Mutating a nanobody against a Pseudomonas response regulator

Target, the response regulator: MQNKALRILVADEQHFHSMKIERDLNLLGYYRVAPVQSLRDLLQLVEYGDVPIDVLIVNAALGIQDHFDLISLCRYATQIRHALVYGQDLPAGFSCSAPAGRKVRANPTCLPDAASLRALMAQVDPWNRHLRRETASVH

Starting nanobody binder, numbered sequentially along its chain: EVQLVESGGGLVQAGGSLRLSCVASGITSSLLKMAWYRQPPGNERDWVATIGYLSTSYADSVKGRFTVSRDNAKNTLYLQMNSLEPEDTATYYCWDEARRIWGQGTLVTVSS

A model of the two together, with the target as the first chain:
């Protein structure tokens, strides 16, 4: 059973991108998915939100016009538990590293596909990690 | 690693103005949530101002006289101090709240 209580935020200026990502997450059993379409709206939730964001899925393009460092936000903001930053505008140094268990992951594609979202949720959802351990113990 | 270096302190007469700067080094870092603190001689460090992602806030004692601002392109935090009073005499420190890093401090002395 997936952790249906996880709060997932999808930050992308293009509504179609958020709809596709939400659909893929719904197929994985995650329904608490909310879209955010601007950097300002994302920052309002991070600065003033009363509940942490369990997973932020954010288009790197969101910060370009304002020269805003989304990577540092995702890394250091305590309101963000886990982040996936995607898009073709990722900083080159960041895209070279993706070890499992990192708070911030990078995906250099235009949109994360269903397999990428599945891998992300398997890493961040405690129920999925527990289930995988039980499956590995059963021969 | 990030290091914070303050500058712009000095001696100024009451009613005068100073602008403090805090330059962050650490090529991968932007200034995100930052603050200014001050430590008067022989006293504890007191909060002065905070600049968040969207907002600023000030201690009552400096409100209306001090302005905090940020230039992310230069990785620089500023404190514009106007209408200075002798009670503003202190060592001023910048603080990176996200990374929990202090600067070295810069001395401001306001004479009567």
């Amino acid at each position: 059973m997936q952790n249906k209580a996880l709060r997932i935020l999808v930050a992308d200026e293009q509504h179609f991108h958020s709809m596709k990502i939400e659909r893929d997450l719904n197929l994985l059993g995650y329904y608490r998915v909310a879209p955010v379409q601007s950097l300002r709206d994302l920052l309002q939730l991070v600065e003033y939100g009363d509940v942490p964001i369990d997973v932020l899925i954010v288009n790197a393009a969101l910060g370009i016009q304002d020269h805003f460092d989304l990577i540092s936000l995702c890394r250091y903001a305590t309101q963000i538990r886990h982040a996936l930053v995607y898009g073709q505008d990722l900083p080159a140094g960041f895209s070279c590293s993706a070890p499992a268990g990192r708070k911030v992951r990078a995906n250099p594609t235009c949109l994360p596909d269903a397999a990428s979202l599945r891998a992300l949720m398997a890493q961040v959802d405690p129920w999925n990690r527990h289930l995988r351990r039980e499956t590995a113990s059963v021969h | 690693e990030v290091q914070l270096v303050e500058s712009g302190g000095g001696l100024v007469q009451a009613g005068g103005s100073l602008r403090l700067s805090c330059v962050a080094s650490g090529i991968t870092s932007s200034l995100l949530k930052m603050a200014w603190y001050r430590q008067p001689p022989g006293n504890e460090r007191d909060w002065v101002a905070t600049i968040g992602y969207l907002s600023t806030s000030y201690a009552d004692s400096v409100k209306g006289r001090f302005t905090v601002s940020r230039d992310n392109a230069k990785n620089t935090l500023y404190l514009q101090m106007n209408s200075l009073e002798p009670e503003d005499t202190a060592t001023y420190y910048c603080w990176d709240e996200a990374r929990r890093i202090w600067g070295q401090g810069t001395l401001v002395t306001v004479s009567s």

All structures and binding effects here are computed predictions, and none was measured in an experiment.

1. Q: What follows from p.Ser29Gln and p.Ser30Pro in the binder's CDR1 loop? A: The pair is expected to hurt. Gln29 rests against target Ser72, which Ser29 only grazed, but Pro30 lacks serine's hydroxyl and loses the hydrogen bond to target Asp69. That loss may be the cost. The starting design remains the incumbent, the best so far.

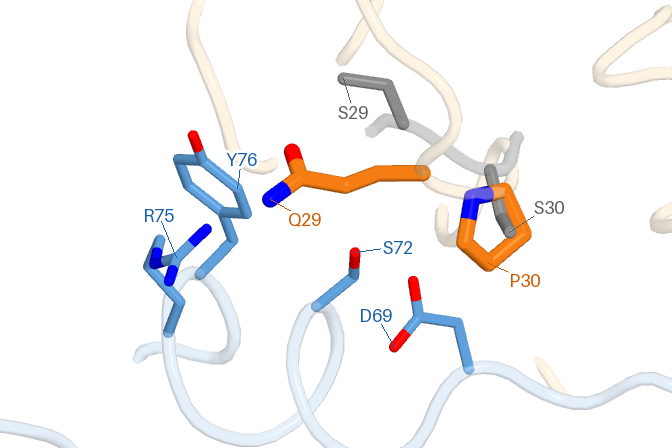
Mutations p.Ser29Gln and p.Ser30Pro near target Asp69 and Ser72, with old side chains gray, new ones orange and target residues blue. In every panel, a dashed line is a polar contact in that particular model; the text goes by what most predictions agree on, which may be fewer bonds.

2. Q: How does p.Leu32Ile fare in CDR1? A: Computed binding is about unchanged. Leucine touches target Phe68 and Ser72, while its equally hydrophobic isomer keeps only Ser72, apparently at little cost. The incumbent stays.

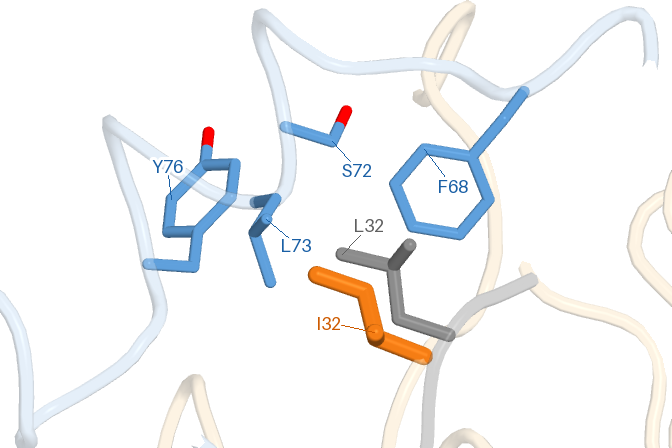
Mutation p.Leu32Ile near target Phe68 and Ser72.

3. Q: What does p.Tyr53Asn do in CDR2? A: It is strongly disfavored by the calculation. Tyr53 lies against target Leu43, Val46, Glu47 and Leu73, and its backbone hydrogen-bonds to Glu47. With asparagine, no reliable binding arrangement emerges, probably because a small polar side chain cannot cover this largely hydrophobic patch. Tyrosine stays.

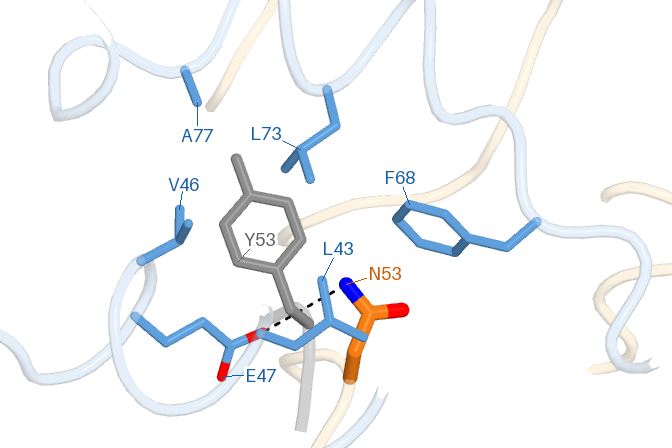
Mutation p.Tyr53Asn near target Leu43, Val46, Glu47 and Leu73.

4. Q: What about p.Thr28Arg with p.Ser29Ala in CDR1? A: Computed binding goes up, and both enter the incumbent. The old residues only brushed target Asp69 and Ser72. Arg28 reaches target Ile71, despite the like charge of target Arg75 nearby, while Ala29 has no lasting contact. Binder Leu32, Tyr53 and Asn72 gain contacts with target Tyr76, Phe68 and His67 respectively, though binder Ser55 loses its hydrogen bond to target Tyr48. This wider fit may explain the gain, which neither mutation can claim alone.

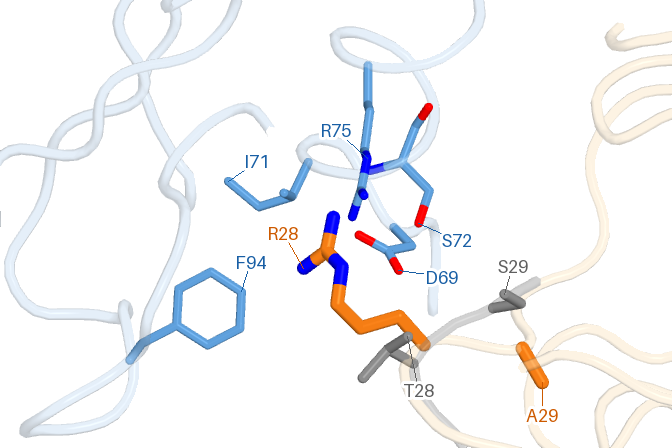
Mutations p.Thr28Arg and p.Ser29Ala near target Ile71, Ser72 and Arg75.

5. Q: How does p.Leu32Val compare in CDR1? A: It is inferior by the score, so leucine stays. Leu32 sits against target Ser72 and Tyr76, whereas the shorter valine scarcely reaches Ser72, suggesting that length matters. Binder contacts with target Ile71 and His67 also disappear.

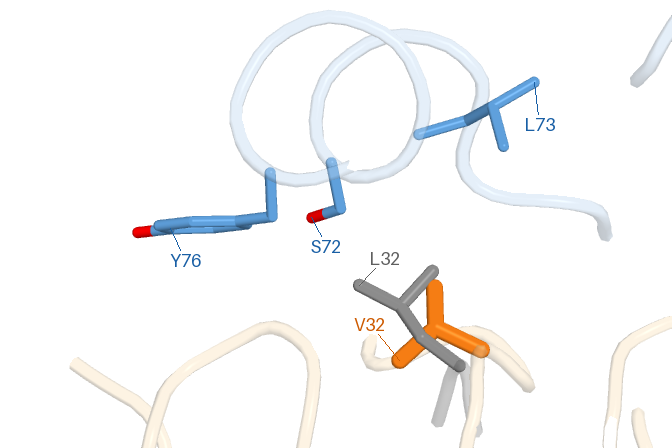
Mutation p.Leu32Val near target Ser72 and Tyr76.

6. Q: What happens when p.Leu32Ile joins p.Leu54Gln in CDR2? A: Computed binding goes down, and neither is kept. Ile32 trades target Tyr76 for Phe68, which binder Tyr53 stops touching. Gln54 keeps leucine's links to target Leu43 and Glu47 but leaves Gln44 to hydrogen-bond with the backbone of target Arg40. Since isoleucine was neutral earlier, polar glutamine is the likelier cause, although the incumbent has since changed.

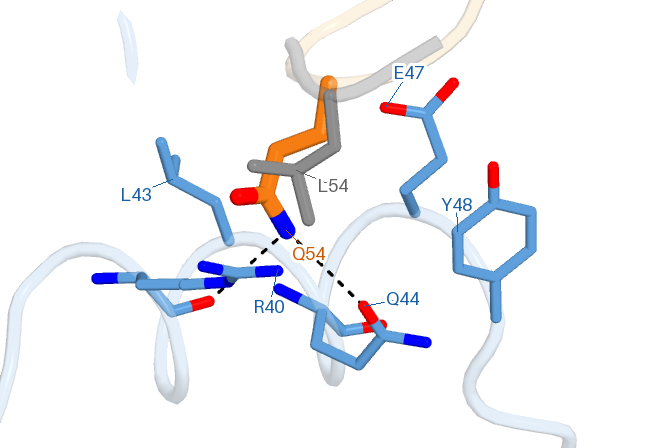
Mutation p.Leu54Gln near target Arg40, Leu43, Gln44 and Glu47.

7. Q: What is the effect of p.Ser30Arg in CDR1? A: It is expected to hurt, so serine stays. Arginine still touches target Asp69 but forms no salt bridge to replace serine's hydrogen bond, and binder contacts with target Tyr76 and His67 vanish. A small, well-placed hydroxyl seems more useful here than an opposite charge.

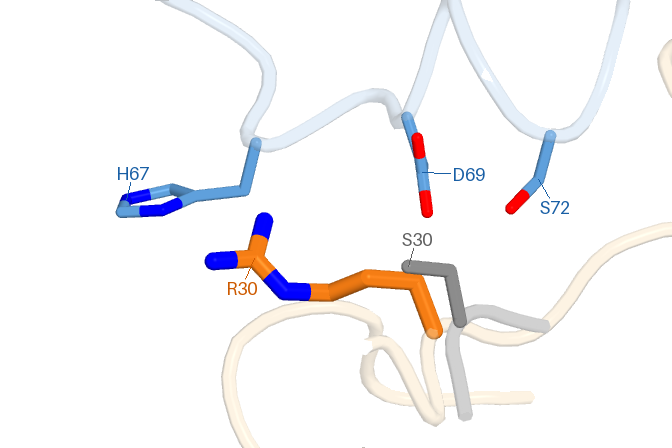
Mutation p.Ser30Arg near target His67 and Asp69.

8. Q: Where do p.Leu32Tyr in CDR1 and p.Tyr53Met in CDR2 lead? A: The pair is far inferior by the score and is dropped. No dependable complex is predicted. Tyrosine may crowd leucine's place beside target Ser72 and Tyr76, or methionine may poorly replace the flat ring against target Leu43, Phe68 and Leu73.

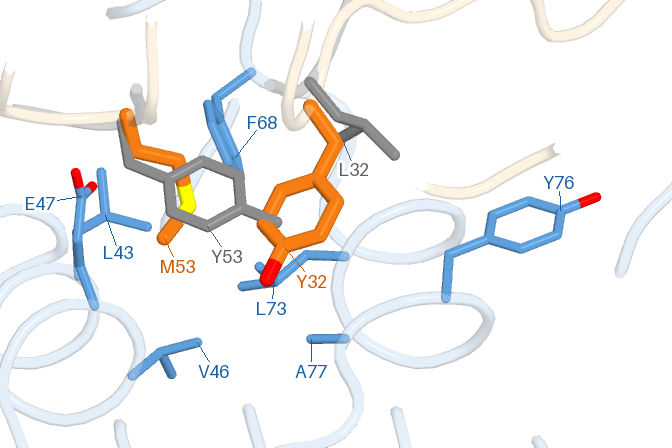
Mutations p.Leu32Tyr and p.Tyr53Met near target Leu43, Phe68, Leu73 and Tyr76.

9. Q: And p.Ser30Lys in CDR1 with p.Tyr53Trp in CDR2? A: Computed binding falls sharply, and the incumbent stands. The binder has no convincing placement, so new contacts cannot be read. Lysine removes the hydroxyl that bonded to target Asp69, and tryptophan may be too bulky for tyrosine's hydrophobic site.

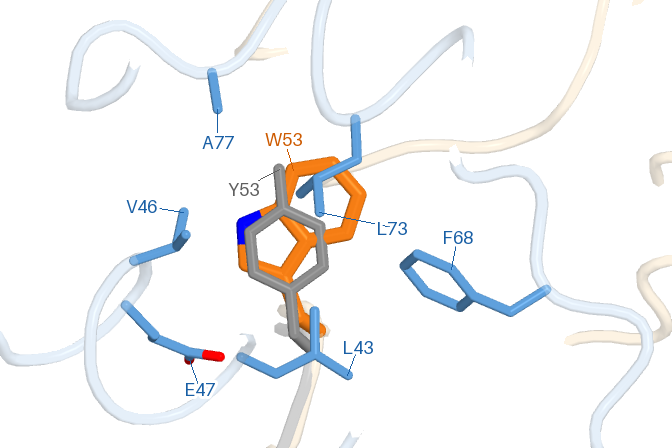
Mutation p.Tyr53Trp near target Leu43, Phe68 and Leu73.

10. Q: What comes of p.Leu54Val in CDR2 and p.Ala98Arg in CDR3? A: The calculation disfavors them, and both are discarded. Val54 keeps leucine's contacts and adds packing against target Glu47 and Tyr48, while Arg98 leans on target Tyr76, which alanine hardly reached. However, CDR1 loses its hydrogen bond to target Asp69 and its contacts with Ile71 and Tyr76, perhaps outweighing the local gains.

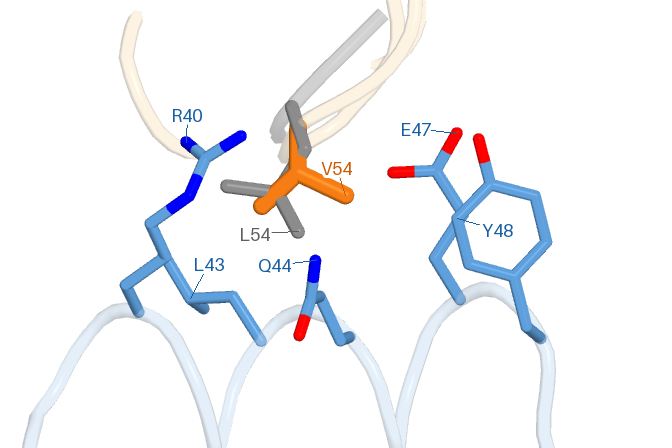
Mutation p.Leu54Val near target Leu43, Gln44, Glu47 and Tyr48.

11. Q: How do p.Leu32Ala in CDR1 and p.Leu54Arg in CDR2 perform? A: They are expected to hurt badly, and both leucines stay. No trustworthy arrangement is found. Alanine is probably too short to reach target Tyr76, and arginine brings a charge to the site beside hydrophobic target Leu43. Either could be responsible.

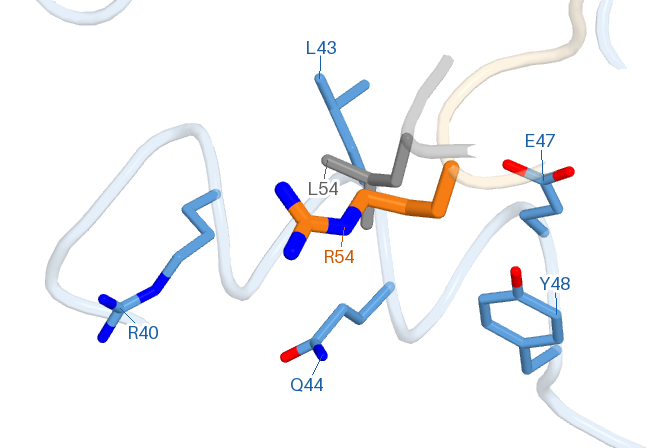
Mutation p.Leu54Arg near target Arg40, Leu43 and Gln44.

12. Q: What results from p.Arg28Gly in CDR1 and p.Arg100Lys in CDR3? A: The pair is superior by the score and joins the incumbent. Glycine gives up target Ile71 and only skims Ser72, but removes the positive charge beside target Arg75. Binder Ser30 gains a hydrogen bond to target Ser72. Neither residue at position 100 holds a stable contact, so relieved repulsion or a more flexible CDR1 is a plausible, though unisolated, cause.

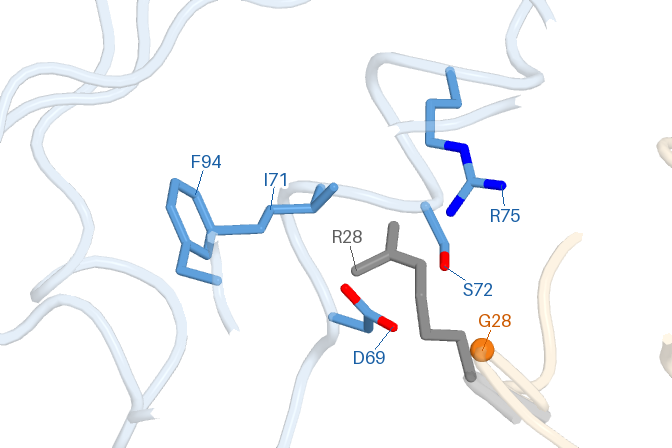
Mutation p.Arg28Gly near target Ile71, Ser72 and Arg75.

13. Q: What do p.Gly28Asn in CDR1 and p.Tyr53Phe in CDR2 bring? A: Computed binding goes down, so neither is retained. Asn28 makes a backbone hydrogen bond to target Ser72, while binder Ser30 loses its bond there. Phe53, lacking tyrosine's hydroxyl, keeps target Leu43, Phe68, Leu73 and the backbone bond to Glu47, but no longer presses against Val46 or Glu47. The ring seems to preserve much of the fit.

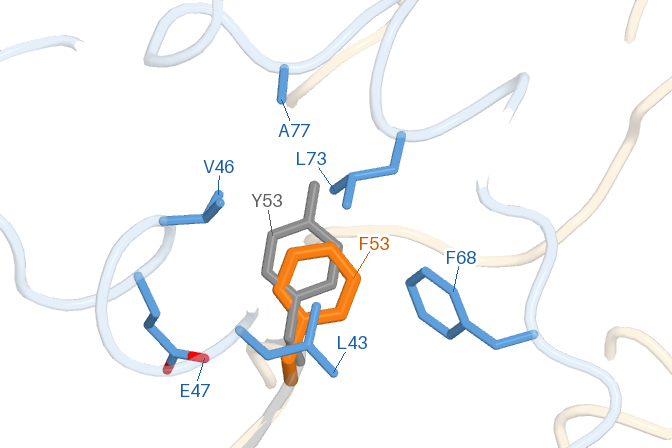
Mutation p.Tyr53Phe near target Leu43, Val46, Glu47 and Leu73.

14. Q: What if p.Gly28Asn instead accompanies p.Ser55Leu in CDR2? A: This is disfavored by the calculation, leaving the incumbent in place. Leu55 meets target Tyr48 and bonds to Glu47 through its backbone, but serine's side-chain bond to Glu47 is gone. Asn28 only brushes target Ser72 and Arg75. Binder Ser30 again loses its bond to Ser72, hinting that asparagine disturbs CDR1.

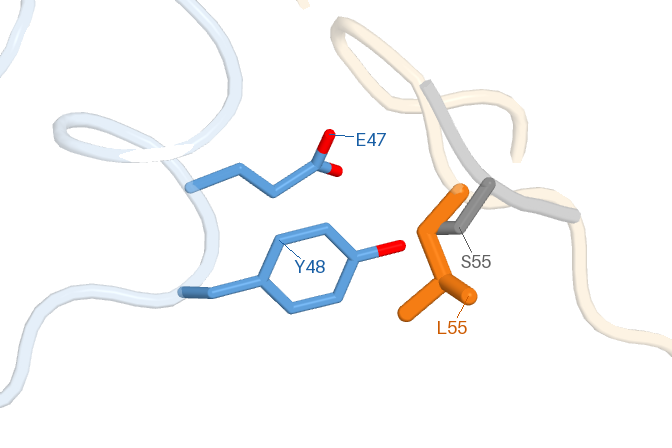
Mutation p.Ser55Leu near target Glu47 and Tyr48.

15. Q: How does p.Tyr53Glu fare in CDR2? A: It is far inferior by the score, and tyrosine stays. No credible binding arrangement remains. Glutamate would replace the ring with a negative charge among hydrophobic target residues and beside acidic Glu47, probably a mismatch on both counts.

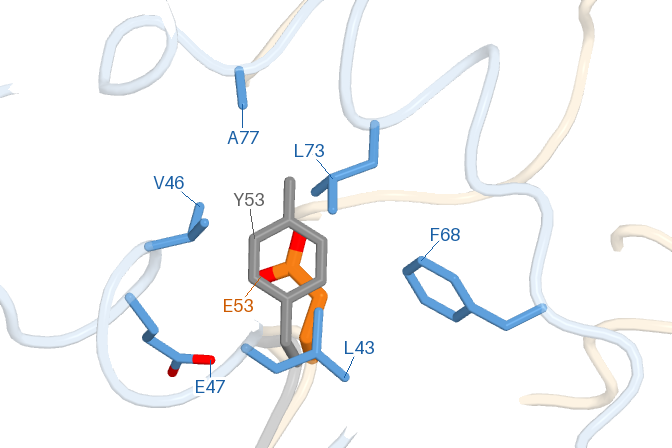
Mutation p.Tyr53Glu near target Leu43, Glu47, Phe68 and Leu73.

16. Q: What does p.Gly52Arg do in CDR2? A: It is expected to help and enters the incumbent. Glycine made only glancing contact with target Glu47, whereas arginine lies along it and forms a salt bridge. Binder Ser55 also gains a backbone hydrogen bond to Glu47. The complementary charge likely explains the benefit.

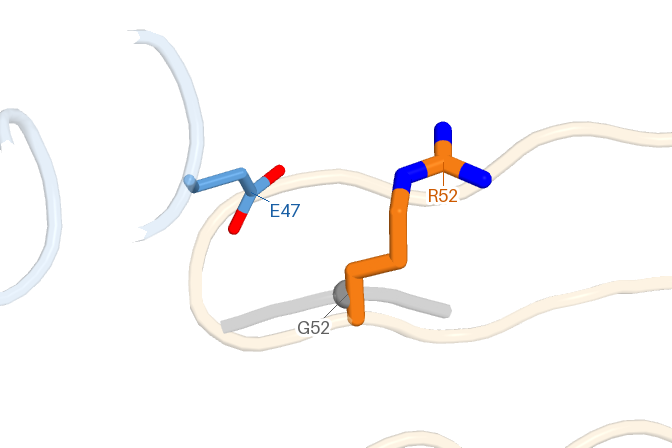
Mutation p.Gly52Arg near target Glu47.

17. Q: What follows from p.Ser30Thr in CDR1 with p.Tyr53Trp in CDR2? A: Computed binding drops steeply, and neither is adopted. Thr30 still touches target Asp69 but, despite its hydroxyl, loses serine's hydrogen bonds to Asp69 and Ser72. Trp53 keeps target Leu43 and Phe68 but loses Leu73 and the backbone bond to Glu47. Binder Asn72 also leaves target His67. The added bulk at either position may spoil the fit.

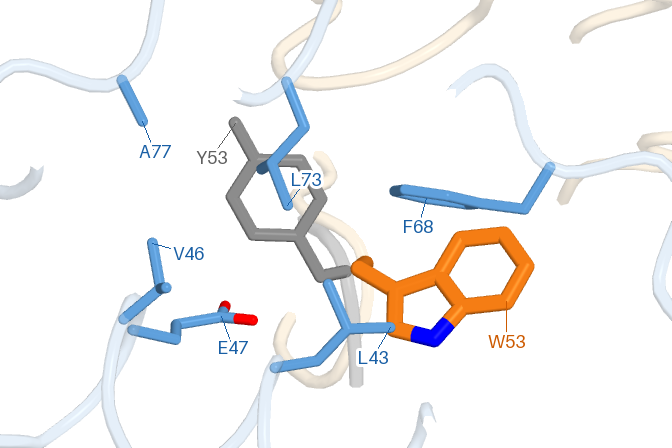
Mutation p.Tyr53Trp near target Leu43, Glu47, Phe68 and Leu73.

The best design overall comes from step 16 and differs from the start by p.Thr28Gly, p.Ser29Ala, p.Gly52Arg and p.Arg100Lys. It is far superior to the start by the score, with moderate confidence in its predicted interface.

Final binder: EVQLVESGGGLVQAGGSLRLSCVASGIGASLLKMAWYRQPPGNERDWVATIRYLSTSYADSVKGRFTVSRDNAKNTLYLQMNSLEPEDTATYYCWDEARKIWGQGTLVTVSS

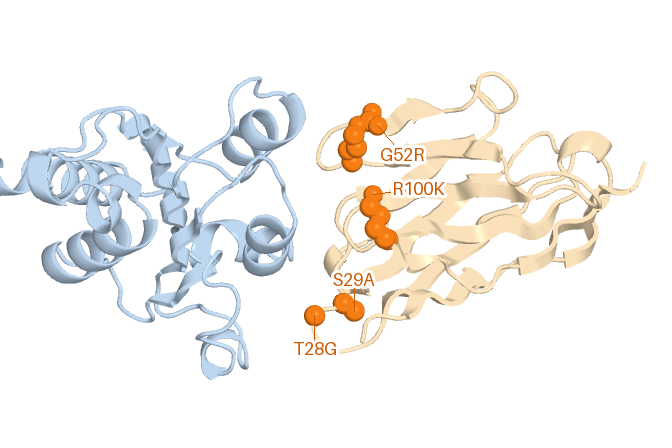
The final complex, with the target pale blue, the binder pale orange and side chains that differ from the start as orange spheres.

For this target, the predictions favor a CDR2 that combines hydrophobic packing with polar bonds. Binder Tyr53 covers target Leu43, Phe68 and Leu73, and binder Leu54 lies against the helical target residues Leu43, Gln44 and Tyr48. Target Glu47 takes a salt bridge from binder Arg52, backbone hydrogen bonds from positions 53 to 55 and a side-chain bond from Ser55.

In CDR1, they favor a small serine at position 30, bonding to target Asp69 and Ser72, and a leucine-sized hydrophobic side chain at 32, against target Ser72 and Tyr76. Binder Ala98 and Arg99 also meet Tyr76, while framework Asn72 and Ala73 rest on the target's loop residue His67.

The calculations argue most clearly against asparagine or glutamate at binder position 53, valine at 32 and arginine at 30. On weaker evidence from paired mutations, they also disfavor tryptophan at 53, polar or charged side chains at 54, and asparagine or arginine in place of glycine at 28, near target Arg75.